Scientist: The target is a PIN domain-containing protein, or possibly one domain of it, and the binder is a nanobody.

Target sequence: MSAGFASVVLDCEALSAWVDQDRGMMAKLAVLRESDADLVVCANTIIEASHERTNRARLNWVLSQTRVEPVTEQSARAASALLREVGLHGHKYALDATVAELALRQQPPVAVLTSDTDDLTRLCGSRVRVLRV

Starting nanobody: DVQLQESGGGLVQAGGSLRLSCAASGSVDSFRVMGWWRQAPGKEREFVARIFRGGVTDLADSVKGRFTISIDSAENTLALQMNRLKPEDTAVYYCFAVDTELYWGQGTQVTVSS

Computed backbone of the complex, before any changes:
Amino acid sequence: MSAGFASVVLDCEALSAWVDQDRGMMAKLAVLRESDADLVVCANTIIEASHERTNRARLNWVLSQTRVEPVTEQSARAASALLREVGLHGHKYALDATVAELALRQQPPVAVLTSDTDDLTRLCGSRVRVLRV
Amino acid sequence: DVQLQESGGGLVQAGGSLRLSCAASGSVDSFRVMGWWRQAPGKEREFVARIFRGGVTDLADSVKGRFTISIDSAENTLALQMNRLKPEDTAVYYCFAVDTELYWGQGTQVTVSS
Repeated sequence: MSAGFASVVLDCEALSAWVDQDRGMMAKLAVLRESDADLVVCANTIIEASHERTNRARLNWVLSQTRVEPVTEQSARAASALLREVGLHGHKYALDATVAELALRQQPPVAVLTSDTDDLTRLCGSRVRVLRV
Repeated sequence: DVQLQESGGGLVQAGGSLRLSCAASGSVDSFRVMGWWRQAPGKEREFVARIFRGGVTDLADSVKGRFTISIDSAENTLALQMNRLKPEDTAVYYCFAVDTELYWGQGTQVTVSS
């Protein structure tokens, strides 16, 4: 039996922390790797995590250890519908919504690593374990 | 495209029970999320309960322990069992469903008298 999650979705903060070798994030990854969790990233999170000082080779190496999922018209519409149901603006919360939509598609048990714990909890409810980075 | 029809609302005394149903024109098993919101006169709509594909449920703190949400796949309906009703539960209750779109029912009135 796996001791943890089948999938873990990483938002921009989690992905950036991994790229930057943040001690707390590296400790969490070690635990998650022991349970063989799929590490999942929305493709749009790559855009958000990239800036001029990003170590591109490091980012590519990190991403090679994840399953990167595209944003499609279908997934975007589902994310938009999730936001509209809870009354959140798409412009401000679009990335949270894509992360939530992605997490809700994963086979349970599923977690999200994020700094936006309140918003992700509102979108995902008890279906997804929301963990602070 | 998808139509949702609520039923089961009405007038009930405090402490009583009601069961709301929501019939869907599409399969209830195909939605990512289904649930209920409510709106009392002069107030903003308020989340009540939701059920995710796979059966995990969330309920608002104000209704935990009193309300139960479920899907009846055989009848193709979403249900909200409401027990120990209070006057503050008085509202129009709206069924919703989410897939790639957000769908709302027309609402059903629940009135809880003292």

Where do they meet?

Colleague: On a helical face that includes target R77, R84, E85, E101 and R105, and on the neighbouring loop from G125 to R127. The nanobody's CDR2 meets that loop, while CDR1, CDR3 and some framework residues meet the helices. Numbering is sequential along each chain, with no antibody scheme. Every structure and binding effect here is computed, not measured.

Scientist: The first step mutates the nanobody with R50V, D58L, F96H and T100E. What happens?

Colleague: The modelled interface deteriorates sharply, and no reliable pose emerges. In CDR2, R50 hydrogen-bonds to the backbone of target R122, and D58 to target S126. Valine and leucine side chains cannot do that, though the two CDR3 mutations may share the blame.

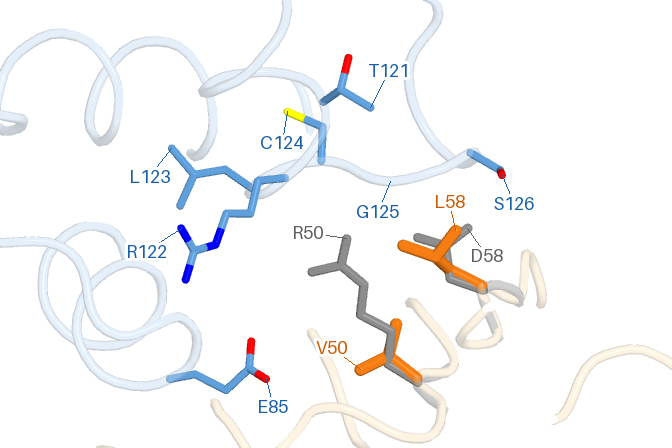
D58L and R50V overlaid on the earlier pose near target R122 and S126, with old side chains gray, new ones orange and target residues blue. Each close-up shows one of several predicted models, with close polar atoms joined by dashes; only those that persist from model to model count as bonds in the text.

Scientist: What about R50F, F52L, T100G and L102F?

Colleague: There is a large deterioration, leaving the binder's placement uncertain. Its F52 normally rests against target L104, C124, G125 and R127. Leucine may cover that patch less well, but four mutations together isolate nothing.

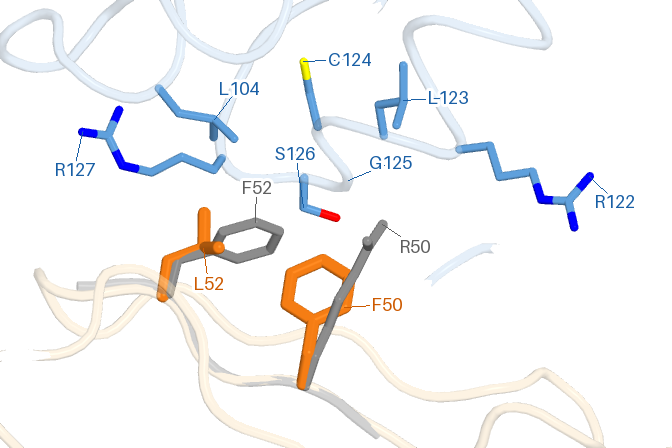
F52L and R50F superimposed on the earlier pose, by target L104, R122 and R127.

Scientist: And V56T alone, in CDR2?

Colleague: The modelled interface deteriorates badly, with no dependable pose. Binder V56 lies against target S126 and R127. Threonine is similar in shape but trades a methyl for a hydroxyl, so a nonpolar surface may matter here. The contacts don't explain so large an effect.

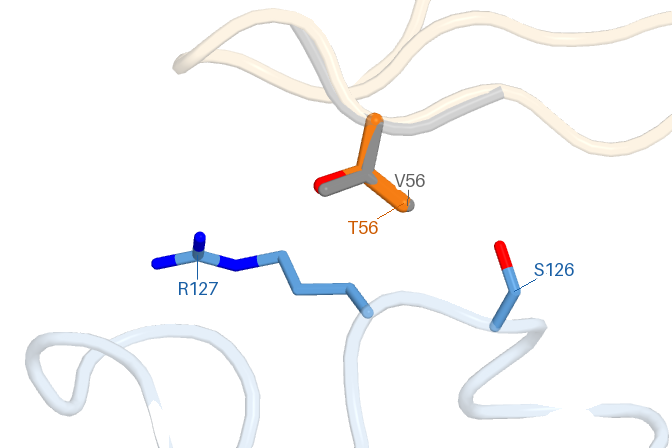
V56T beside target S126 and R127.

Scientist: How do V56D, D58Q, D99L and E101N fare?

Colleague: They bring a steep deterioration and an unresolved pose. Binder E101, in CDR3, forms salt bridges with target R77 and R84, which neutral asparagine cannot keep. That is one plausible cost, as is disturbing two contacts with the target loop.

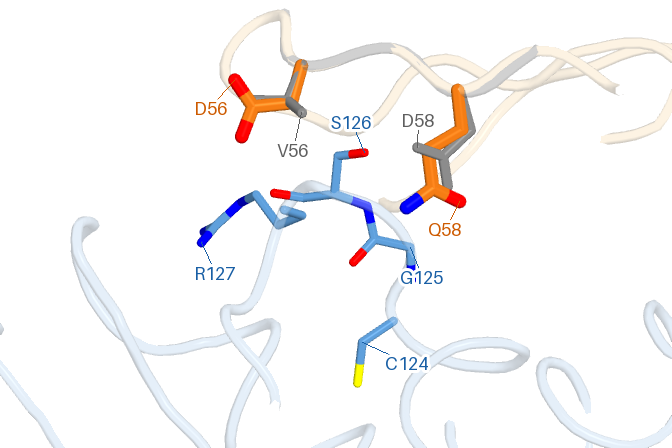
D58Q and V56D placed on the earlier pose, along target C124 to R127.

Scientist: Next come R50Y, F52W, R53N and D58E, all in CDR2.

Colleague: The modelled interface deteriorates greatly, and the binder has no clear position. Tryptophan and glutamate resemble the residues they replace but are larger, so they may crowd the target loop. No single cause can be picked out.

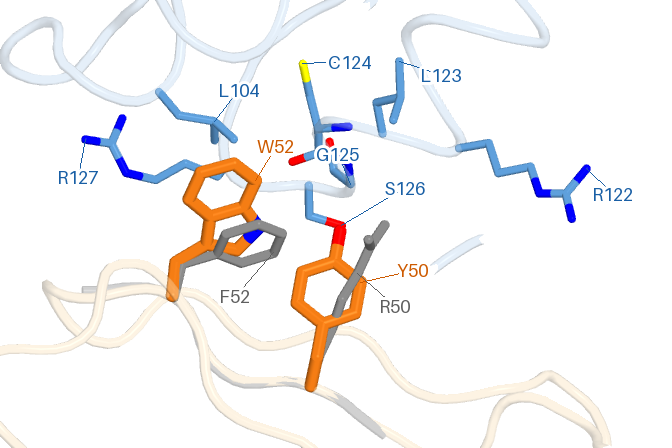
R50Y and F52W set onto the earlier pose, near target L104 and R122 to R127.

Scientist: What does E101D do in the binder's CDR3?

Colleague: The modelled interface improves, making this the running best. The shorter acid keeps the salt bridge to target R84 but loses R77. Elsewhere, binder T57 gains a backbone hydrogen bond to target S126, and binder R32 stops pressing against target R105. The benefit may come from those indirect shifts.

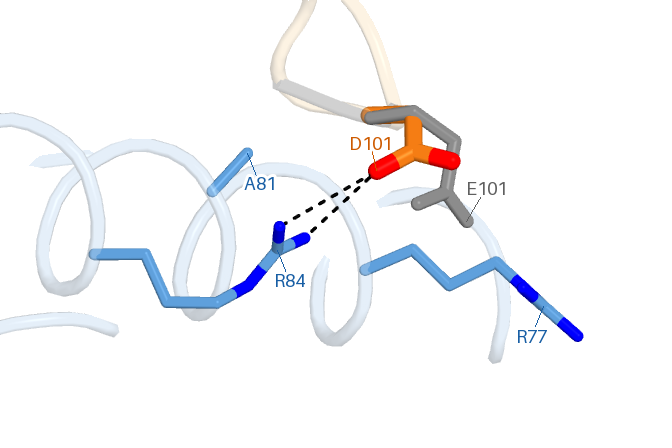
E101D with target R77, A81 and R84.

Scientist: With E101D carried forward, what about F96E?

Colleague: A severe deterioration follows, with no trustworthy pose. Binder F96, at the base of CDR3, sits against target E85. Glutamate removes the ring and would put two negative charges together, a likely source of repulsion.

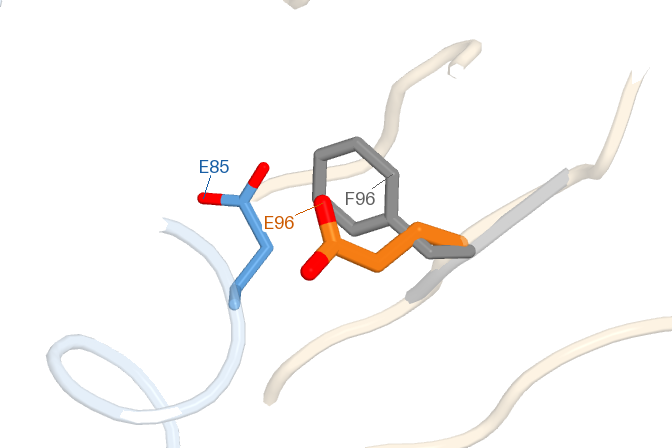
F96E overlaid on the earlier pose, next to target E85.

Scientist: And F52K, R53W, V98Y and D99F?

Colleague: The modelled interface deteriorates heavily and the pose is unsettled. Binder V98 nestles against target A81, L82 and E85, where tyrosine may not fit. Lysine at binder 52 would also bring positive charge near target R127. Either could contribute.

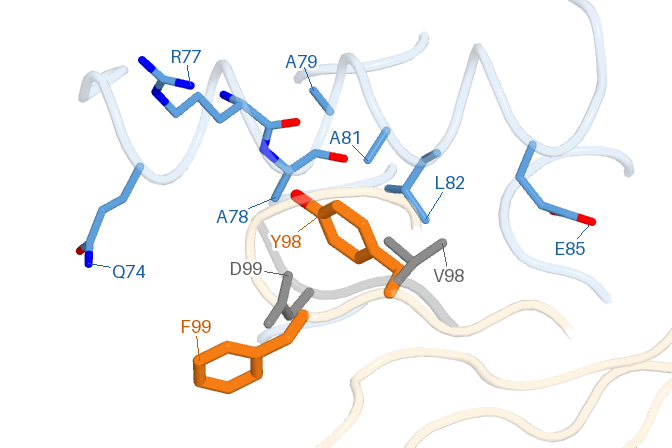
V98Y and D99F superimposed on the earlier pose, by target A78, A81, L82 and E85.

Scientist: How about V98L by itself?

Colleague: The deterioration is large, and no convincing pose remains. Leucine is still hydrophobic, but longer and differently branched. That suggests the space against target A81, L82 and E85 selects for size and shape.

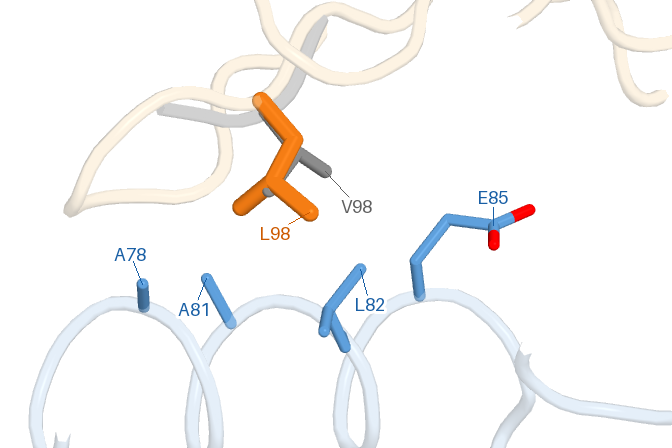
V98L placed on the earlier pose, facing target A81, L82 and E85.

Scientist: Then R50F, F96D, V98I and L102W?

Colleague: The modelled interface deteriorates drastically, with the placement in doubt. This gives up the side chain that bonds to target R122, puts an acid by target E85, and enlarges binder L102, which lies on target A81, R84 and E85. Isoleucine's own effect can't be separated out.

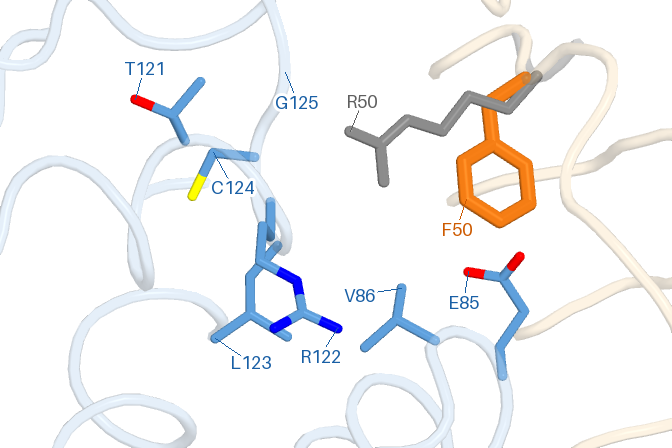
R50F set onto the earlier pose, near target E85 and R122.

Scientist: What comes of V33Y in CDR1?

Colleague: The modelled interface deteriorates by a wide margin. Valine only grazes target L82, whereas tyrosine hydrogen-bonds to target E85. Despite other new contacts, binder F52 loses target C124 and G125, and binder R50 switches its backbone partner from target R122 to C124. The bulky ring seems to unsettle CDR2.

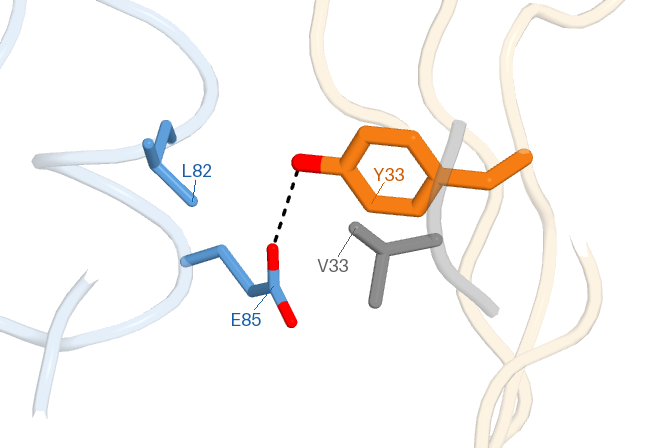
V33Y with target L82 and E85.

Scientist: And its neighbour, R32L?

Colleague: Here the modelled interface improves, giving a new running best. Arginine forms a salt bridge with target E101 but sits near the positive target R105. Leucine only brushes that patch, while binder R53 gains a backbone hydrogen bond to target R127. Relieving the repulsion plausibly outweighs losing the bridge.

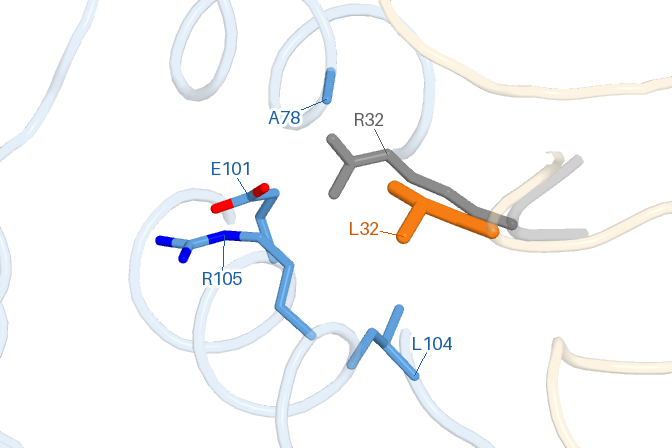
R32L among target A78, E101, L104 and R105.

Scientist: On top of R32L, what do V28I, V33G, D99N and D101E give?

Colleague: A plain deterioration. Binder 28 has no steady contact either way, glycine drops the light touch on target L82, and the restored glutamate bridges only to target R84. Binder R50 trades its bond to target R122 for a salt bridge with E85, which may be the costly shift.

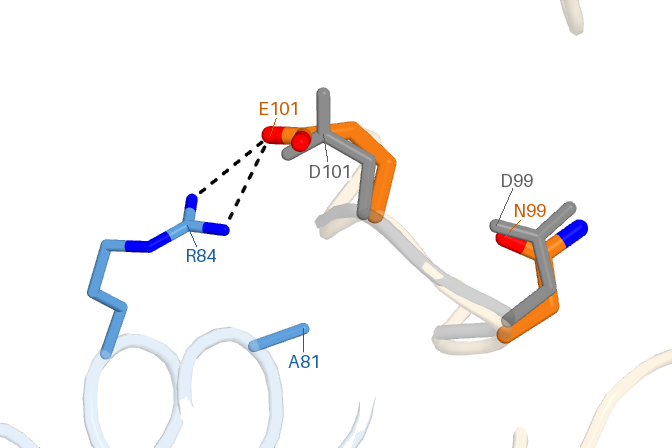
D101E and D99N near target A81 and R84.

Scientist: What about L32Y, V56A, D99N and D101E?

Colleague: The modelled interface improves, and this becomes the running best. Tyrosine lies across target A78, E101, L104 and R105 and hydrogen-bonds to that glutamate, without arginine's charge. Binder A56 keeps contact with target R127, N99 skims target A78 and A81, and binder E101 reaches both target R77 and R84. Tyrosine is an appealing explanation, but no variant isolates it.

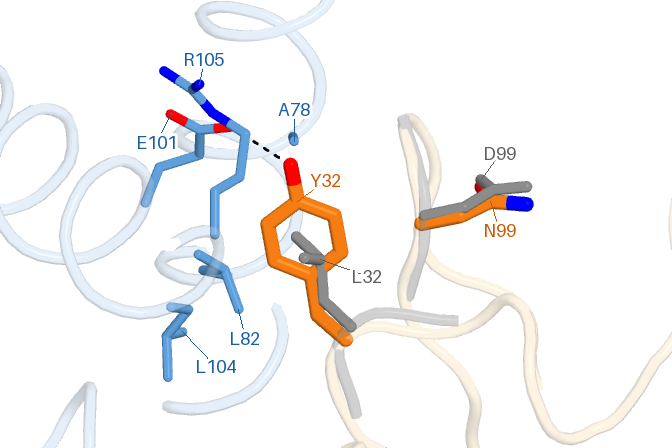
L32Y and D99N by target A78, E101, L104 and R105.

Scientist: From there, R50Y, D58V, V98E and L102I?

Colleague: The modelled interface deteriorates markedly, and the pose is no longer credible. Two hydrogen-bonding CDR2 side chains are replaced, and binder 98 would bring an acid close to target E85. Their shares are unknown.

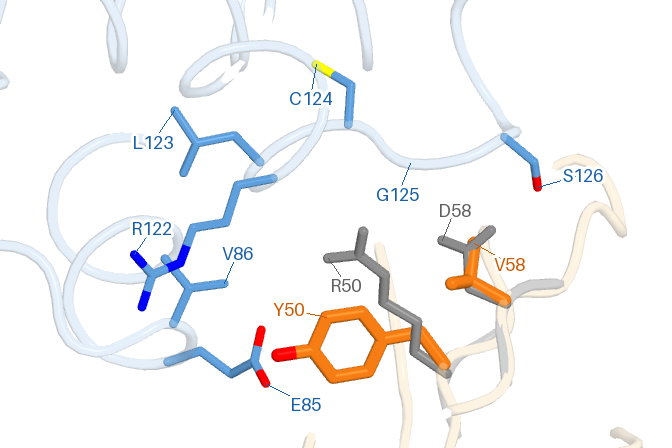
R50Y and D58V overlaid on the earlier pose, near target R122 and S126.

Scientist: And T57K in CDR2?

Colleague: The modelled interface is essentially unchanged, so the running best stays. Both residues bond to target S126 through the binder's backbone, which probably explains why the side chain matters little.

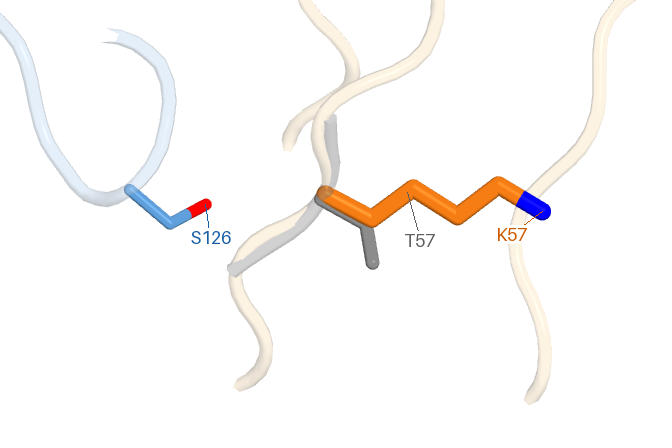
T57K beside target S126.

Scientist: Which design is best overall?

Colleague: The one from the L32Y step, carrying R32Y, V56A and D99N relative to the start, with binder E101 restored. Its modelled interface is greatly improved and confidently predicted.

Final nanobody: DVQLQESGGGLVQAGGSLRLSCAASGSVDSFYVMGWWRQAPGKEREFVARIFRGGATDLADSVKGRFTISIDSAENTLALQMNRLKPEDTAVYYCFAVNTELYWGQGTQVTVSS

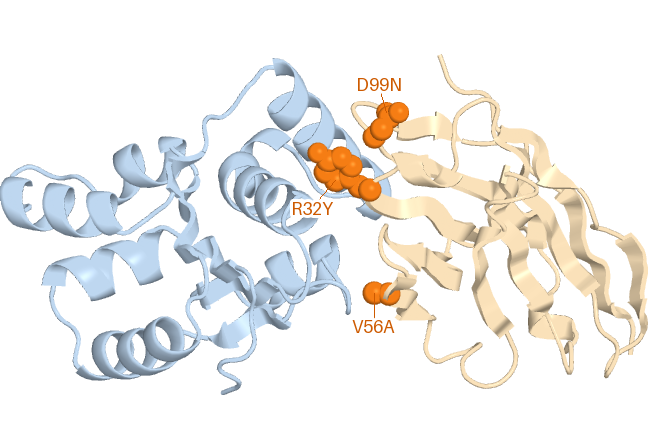
The whole final complex, with the target pale blue, the binder pale orange and side chains that differ from the start as orange spheres.

Scientist: So what does this target want from a binder?

Colleague: The predictions favor an uncharged residue at binder 32, with tyrosine in the best design, and an acid at binder 101 facing target R84. Around target E85, they favor keeping binder W37 and R45 for hydrogen bonds, and F96, a compact V98 and L102 for packing. Along target R122 to R127, they favor a small nonpolar residue at binder 56 and retaining R50, F52 and D58, although those three are only ever mutated in groups. They disfavor positive charge near target R105, an acid at binder 96, a polar residue at 56, and extra bulk at 33 or 98.